# Varying a helical minibinder against YybR

The target is YybR, a putative HTH-type transcriptional regulator from Archaea, or possibly one domain of it: MHSKKFTQKSHQNQVEEPIRDIICPMSDTICTISKSWTLLILWHLKVGKKRFNKIIEELGNISPKTLTKRLRELEDHGLVDRKRFNEIPPRVEYSLNQKGVELIKCFKYLDIWHSKWNYEK

The starting binder has 69 residues: SKQKEKNRKIFEKLDKLFEKLVKQLPPEMQEEMRKAADELTKEGRKEGNVAGILAYVMFIRFVAKIINQ

The two are predicted to dock like this:
């Protein structure tokens, strides 16, 4: 695995564009949910509820504007609940609802593969 | 149902993308990745469900990351 012929940017275009072209003509719902940031948000919420800024911190490179849009999409598709607490200062938390929890169950095998292959050999 | 059949067609198209990617891995990794994809997706293919499609999409991205290393 020492070849450098595959540049990261070019390879990402060869993955993301085909995924979009396959999915989005066949289902608006799957198209919306399958976006990279959206799936990562679901992944990070599987362990429990989180505040907006905690999600930003954990994802690292996502802008607040993008996170707001993705969370709204997840709410609109009935996968994430947003709860506002009447506190001073106000607190907002996001969590998977029951539909979101059922959806994420298939991701358990990805945890195992992610640990195995992200772990530097 | 109509949506289940659409979902099965999505799996078939993702298979073609996956095969193009997995062939770029070292030969000794290819069989392991094919087995993992089969195991990850077999329930979703049978039922034509959305969760299986999403898991496959994440796995395809994971394989692409390995190729870029």
């Amino acid at each position: 695995m020492h070849s450098k012929k595959f540049t990261q940017k070019s390879h990402q275009n060869q993955v993301e564009e085909p995924i979009r072209d396959i999915i989005c003509p066949m289902s608006d719902t799957i198209c919306t949910i399958s976006k990279s940031w959206t799936l990562l948000i679901l992944w990070h919420l599987k362990v429990g509820k989180k505040r907006f800024n905690k999600i930003i911190e954990e994802l690292g490179n996502i802008s607040p504007k993008t996170l707001t849009k993705r969370l709204r999409e997840l709410e609109d598709h009935g996968l994430v609940d947003r709860k506002r607490f009447n506190e001073i200062p106000p607190r907002v938390e996001y969590s998977l609802n029951q539909k979101g929890v059922e959806l994420i169950k298939c991701f358990k095998y990805l945890d195992i593969w992610h640990s195995k292959w992200n772990y530097e050999k | 149902s109509k949506q289940k059949e659409k979902n099965r067609k999505i799996f078939e198209k993702l298979d073609k993308l996956f095969e193009k990617l997995v062939k770029q891995l070292p030969p000794e990794m290819q069989e392991e990745m094919r087995k993992a994809a089969d195991e990850l997706t077999k329930e979703g293919r049978k039922e034509g469900n959305v969760a299986g499609i999403l898991a496959y999409v994440m796995f395809i991205r994971f394989v692409a990351k390995i190729i870029n290393q």

The site is mostly helical and hydrophobic. Binder helix 1 lies along the target's P18, I22 and M26, while helix 2 meets target W113 and W117. Helix 3 runs from target I30 across L39, F107 and L110 toward V15 and H11.

All structures and binding outcomes here are computed, and none has been measured. Each variant is built on the working design, the best so far, and compared with it.

## 1. V50F

V50F gives a much poorer predicted binder. In helix 3, both valine and phenylalanine rest on target I30, so the ring finds no new partner. Meanwhile, binder E32 leaves target W113 and binder I66 leaves target W117. The extra bulk may shift how the whole binder sits.

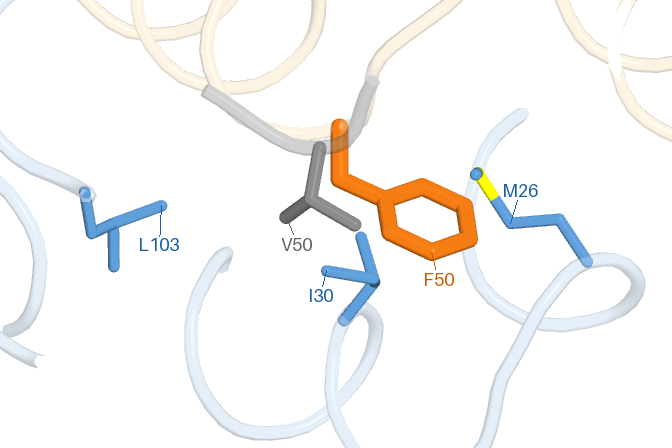
V50F near target M26, I30 and L103, with the old side chain gray, the new one orange and target residues blue. The close-ups each come from a single predicted structure, whose polar contacts are dashed; the description keeps to bonds found in a majority of the models.

## 2. Q24K/A55V/F62E

This variant is a better predicted binder and becomes the working design. In helix 1, K24 hydrogen-bonds to target Q14, where glutamine had no lasting contact. In helix 3, V55 keeps alanine's contact with target F107 and adds C106, while E62 retains target W113 but gives up W117. A new polar bond and fuller hydrophobic packing are both plausible gains, though the swaps cannot be credited separately.

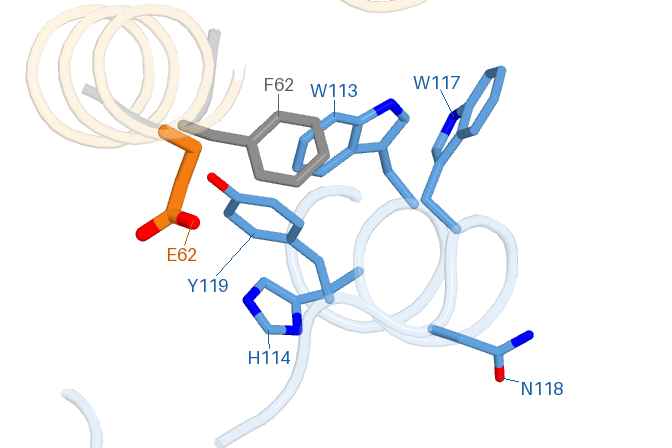
F62E beside target W113, H114 and W117.

## 3. L54I

L54I makes a far poorer predicted binder, and no reliable bound arrangement emerges. The helix 3 leucine nestles among target I33, S34, L39 and L103. Isoleucine is equally large and greasy but branches nearer the backbone, which suggests that this pocket is selective for shape.

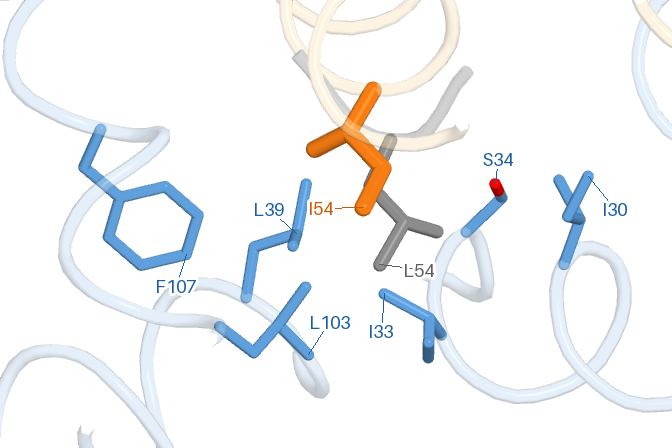
L54I among target I33, S34, L39 and L103.

## 4. I10K/M33A/Q69F

Together these yield a much poorer predicted binder. In helix 1, K10 still touches target M26 and adds packing and a backbone hydrogen bond at I22. In helix 2, shortening M33 to alanine keeps target W117 but loses W113. The terminal residue 69 has no stable partner either way. Thinner cover over the tryptophans, or a charge beside a greasy patch, could explain the decline.

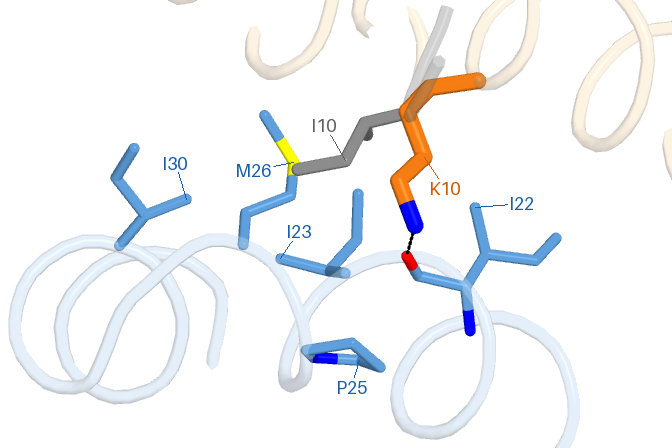
I10K near target I22, I23 and M26.

## 5. L40I

With L40I the design is a better predicted binder, and the swap is kept. The binder's helix 2 leucine touched target Y109 and L110, and isoleucine reaches W113 as well. Helix 3 also gains contacts, with binder L54, V55 and V57 meeting target F107, L110 and L39, respectively. Here the branched shape seems to seat both helices more snugly.

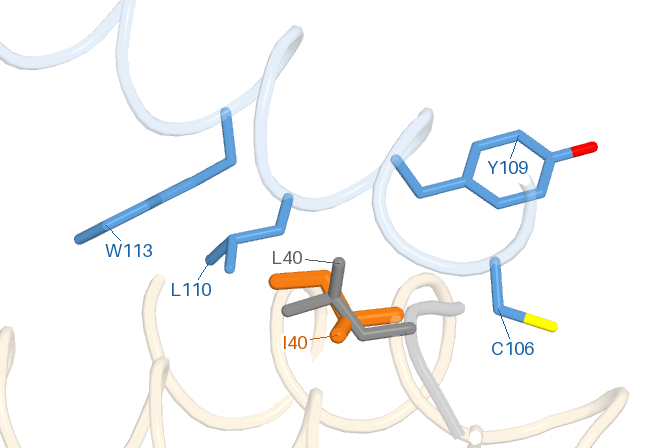
L40I against target Y109, L110 and W113.

## 6. L14V

The L14V variant is a far poorer predicted binder. Leucine in helix 1 lies against target I22, which the shorter valine only grazes. Binder K9 also loses target M26, and binder A36 loses target W113. Leucine's reach probably helps hold this helix in place.

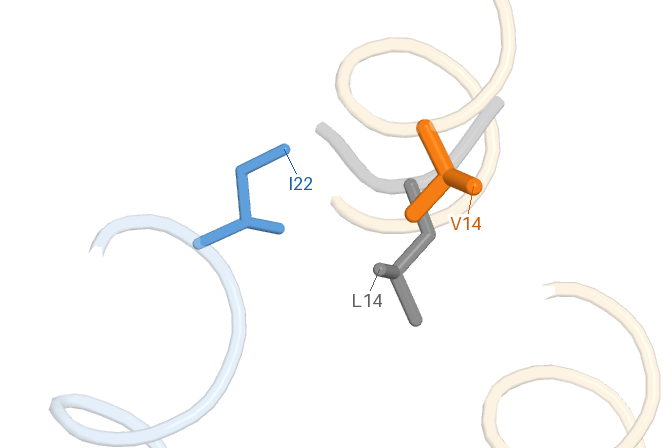
L14V opposite target I22.

## 7. A51P/I60L

This pair produces a better predicted binder and is carried forward. Near the start of helix 3, where proline is often tolerated, P51 contacts target L103 and C106 just as alanine did. I60 only brushed target V15 and I19, and L60 makes no persistent contact. Elsewhere, binder E39 gains target Y109 and binder E62 hydrogen-bonds to target H114. The benefit may be indirect, through the helix's stiffness or placement, and could come from either swap.

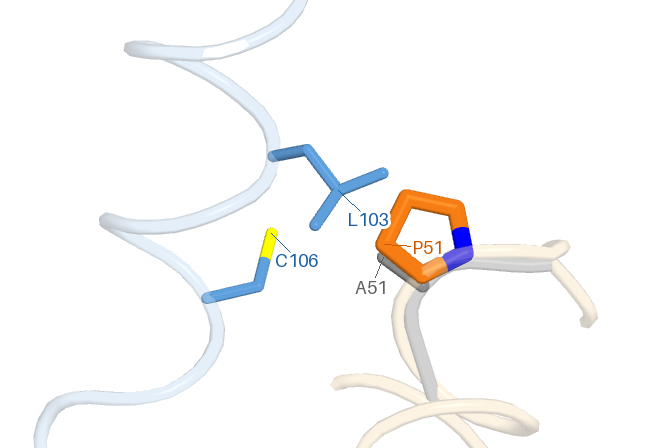
A51P beside target L103 and C106.

## 8. A36Y/E39Y/V55S

The result is a much poorer predicted binder. In helix 2, Y36 extends from target W113 to K116 and W117, and Y39 stays on target Y109. S55 trades valine's packing on target C106 and F107 for a hydrogen bond to the C106 backbone. Binder I40 loses target Y109 and W113, so the tyrosines may crowd it away, although the polar serine could matter as much.

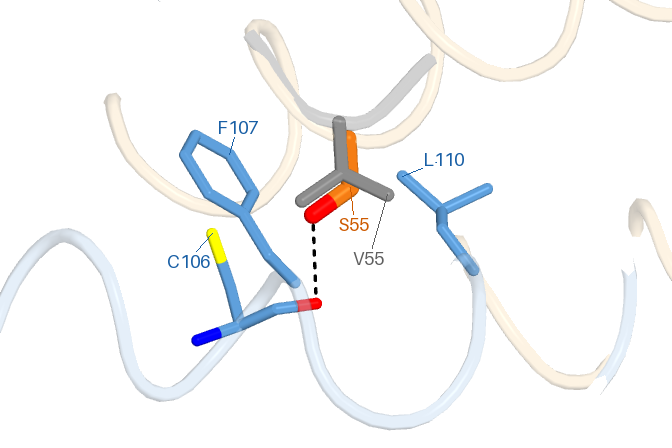
V55S near target C106, F107 and L110.

## 9. I10T

I10T is a poorer predicted binder. Threonine still touches target M26, but neighboring binder K9 no longer does, and binder I53 moves from target I30 to M26. The bond between binder E62 and target H114 also disappears. A smaller, more polar residue probably covers the methionine less well.

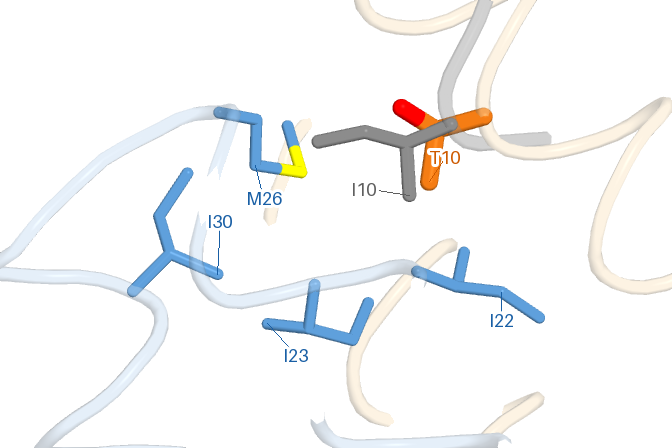
I10T near target I22, M26 and I30.

## 10. I66W

Swapping in I66W leaves a far poorer predicted binder. Late in helix 3, isoleucine spans target W113 and W117, whereas tryptophan touches only W117. Binder M29 and M33 both lose W117, as though the large ring displaces helix 2 from it.

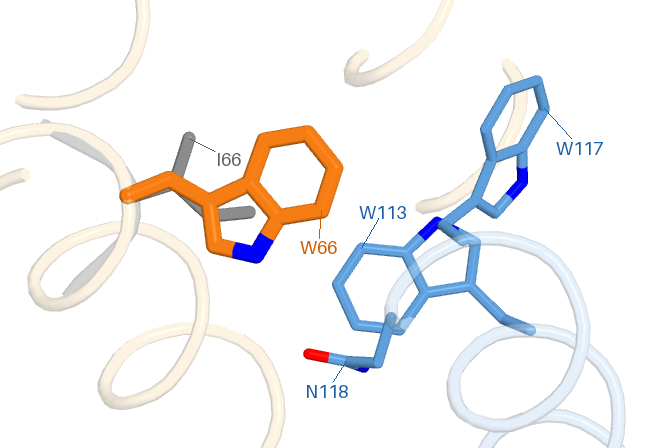
I66W beside target W113 and W117.

## 11. I40L/V55A/E62I

This combination is a much poorer predicted binder. Returning to leucine at binder position 40 loses target W113, and returning to alanine at 55 loses target F107. I62 keeps target W113 but drops F6 and H114, and it cannot make glutamate's hydrogen bond. Each swap removes something, and the first fits the earlier advantage of isoleucine.

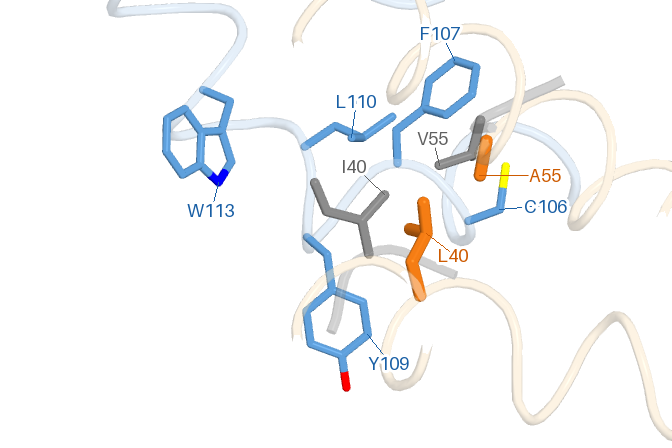
I40L and V55A near target F107, Y109, L110 and W113.

## 12. I40T/F59D/E62A

These swaps give a far poorer predicted binder whose placement on the target is uncertain. All three original residues contacted target W113, with binder I40 and F59 also covering target L110. Threonine and alanine offer less surface, and aspartate brings a charge to a hydrophobic patch, so the center of the interface probably loses its support.

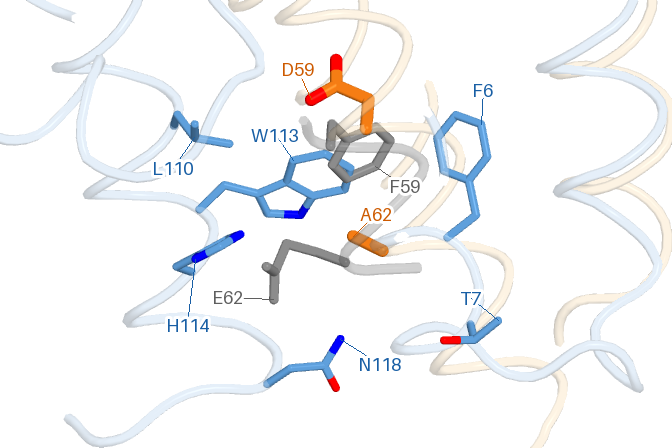
E62A and F59D near target L110, W113 and H114.

## 13. M58Y/R61T

M58Y/R61T is a much poorer predicted binder. In helix 3, M58 reaches target F6, L39, W43, F107 and L110. Tyrosine hydrogen-bonds to the backbone of target I33 and L39 but abandons F6, W43 and L110. T61 makes only glancing contacts, losing arginine's salt bridge to target E16 and its bond to the S34 backbone. The new hydrogen bonds apparently cannot make up for these losses.

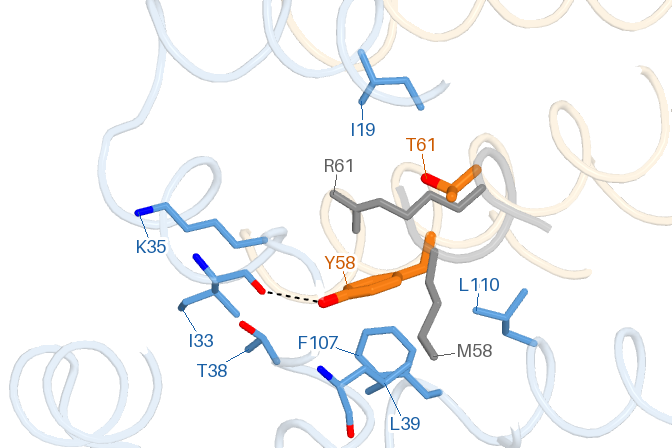
M58Y and R61T near target I19, I33, L39 and F107.

## 14. I67V

I67V is about equally good as a predicted binder, and the working design keeps isoleucine. That side chain, near the end of helix 3, just skims target Q14, and valine has no regular partner. Binder N68 loses target H11 at little apparent cost, as might be expected at the rim.

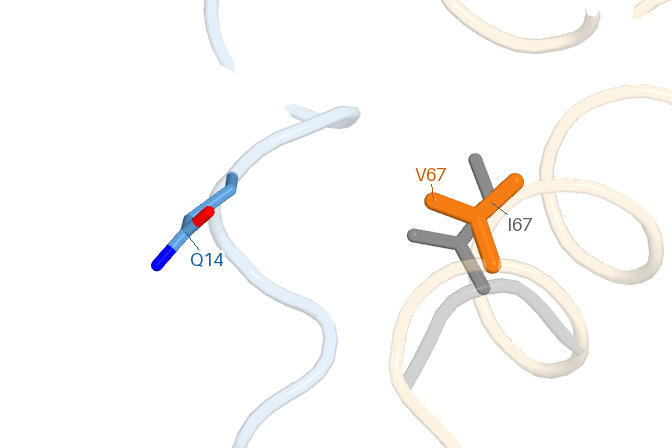
I67V near target Q14.

## 15. M58V/F59W

Here the variant is a far poorer predicted binder. V58 keeps target L39, F107 and L110 but falls short of F6 and W43. W59 keeps target W113 and loses L110, while binder E62 parts from target H114. As with tyrosine, replacing M58 sacrifices F6 and W43, hinting that its long, flexible chain matters, though neither replacement is tested alone.

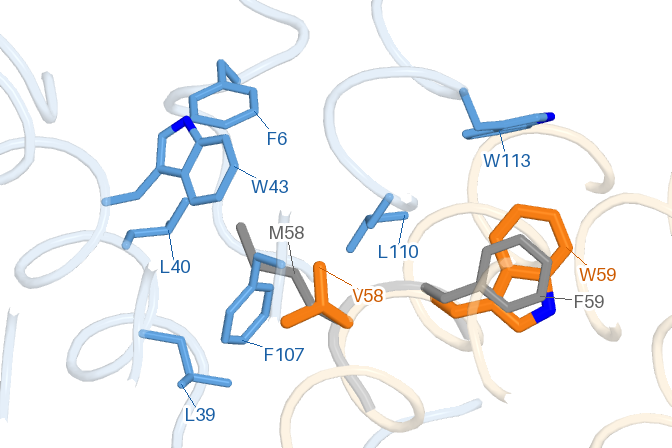
M58V and F59W among target F6, L39, W43, L110 and W113.

## 16. L14M/A36I/E62D

The three together make a much poorer predicted binder. M14 still meets target I22, and I36 still meets target W113. The shorter D62 loses target F6 but hydrogen-bonds to both W113 and H114. Binder I40, however, loses target L110 and W113. It also lost contacts in the variant with Y36, so bulk at binder position 36 may push it away.

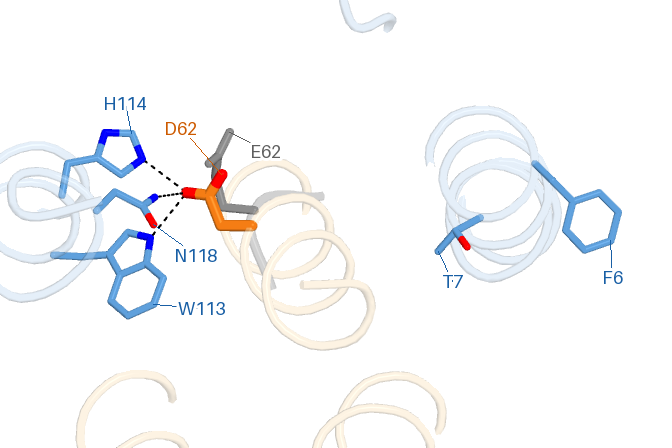
E62D near target F6, W113 and H114.

## 17. V55I

V55I comes out as a poorer predicted binder. Isoleucine touches the same target residues as valine, C106 and F107, while binder E39 loses target Y109. The contacts explain little, but valine may already fill the available space.

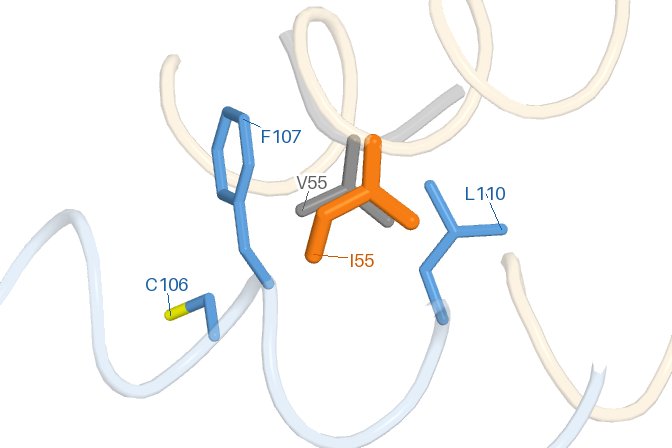
V55I against target C106, F107 and L110.

## 18. M29F/V55N

This pairing is a far poorer predicted binder. In helix 2, F29 fails to keep methionine's contact with target W117, and binder M33 loses it too. N55 leaves target C106 and F107 and only brushes Y109 and L110. Like serine, asparagine seems ill suited to this nonpolar spot, although both are tried only alongside other swaps.

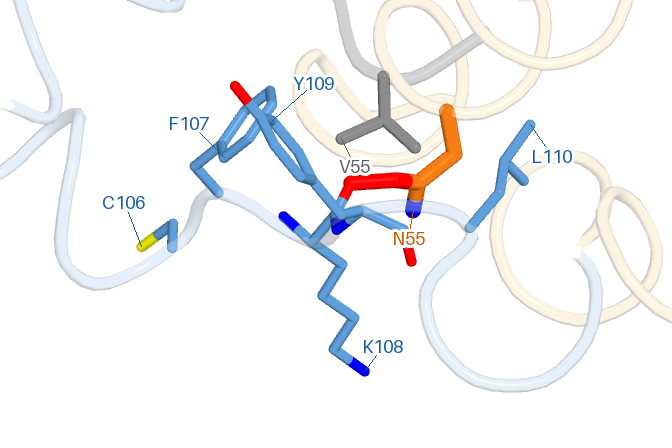
V55N near target C106, F107, Y109 and L110.

## 19. E39R

E39R yields a much poorer predicted binder, with no dependable docking position. The helix 2 glutamate lay against target Y109. Reversing the charge may upset the local electrostatics, but that contact alone does not explain so large an effect.

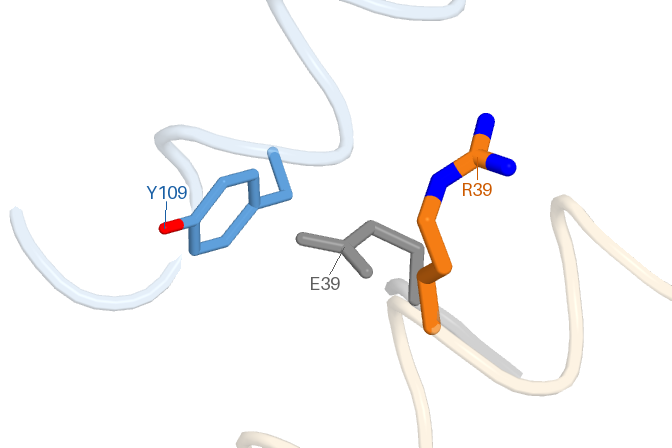
E39R near target Y109, with the variant superimposed on the working design's pose.

## The resulting design

The best design is variant 7, carrying Q24K/L40I/A51P/A55V/I60L/F62E. It is a far better predicted binder than the start, and its interface is modelled with confidence.

Its sequence is: SKQKEKNRKIFEKLDKLFEKLVKKLPPEMQEEMRKAADEITKEGRKEGNVPGILVYVMFLREVAKIINQ

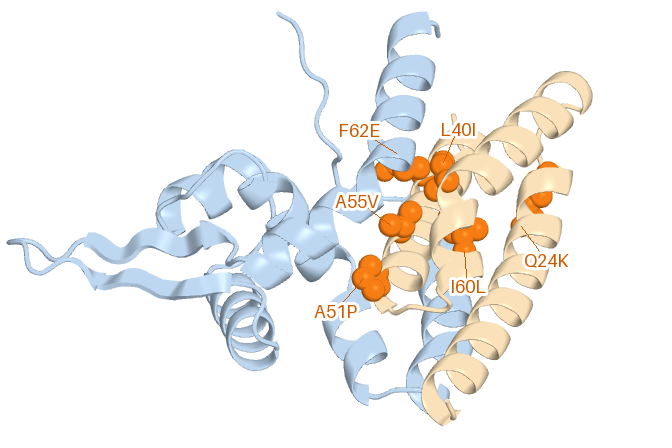
The final complex, with the target pale blue, the binder pale orange and side chains that differ from the start as orange spheres.

## What this target wants

The predictions favor closely fitted hydrophobic side chains along helix 3. The clearest preferences are leucine at binder position 54, in the target's I33/L39/L103 pocket, and valine at 55, against target C106 and F107. Binder M58, reaching target W43, and F59, over target L110 and W113, also look central, on evidence from combined swaps. Proline is accommodated at binder position 51.

On the flanks, the models prefer binder I40 against target Y109, L110 and W113, with E39 beside it and probably a small residue at 36. Binder M29, M33 and I66 share target W117, while binder I10 and L14 cover target M26 and I22. The favored design also pairs binder R61 with target E16, and binder E62 with target H114.

The changes predicted to hurt are large rings at binder positions 50 and 66, shorter side chains at 10 and 14, isoleucine at 54 or 55, and arginine at 39. Polar residues at 55 and 59 also appear only in poorer variants. Across this site, matching shape and preserving neighboring contacts seem to count for more than adding bulk or hydrogen bonds.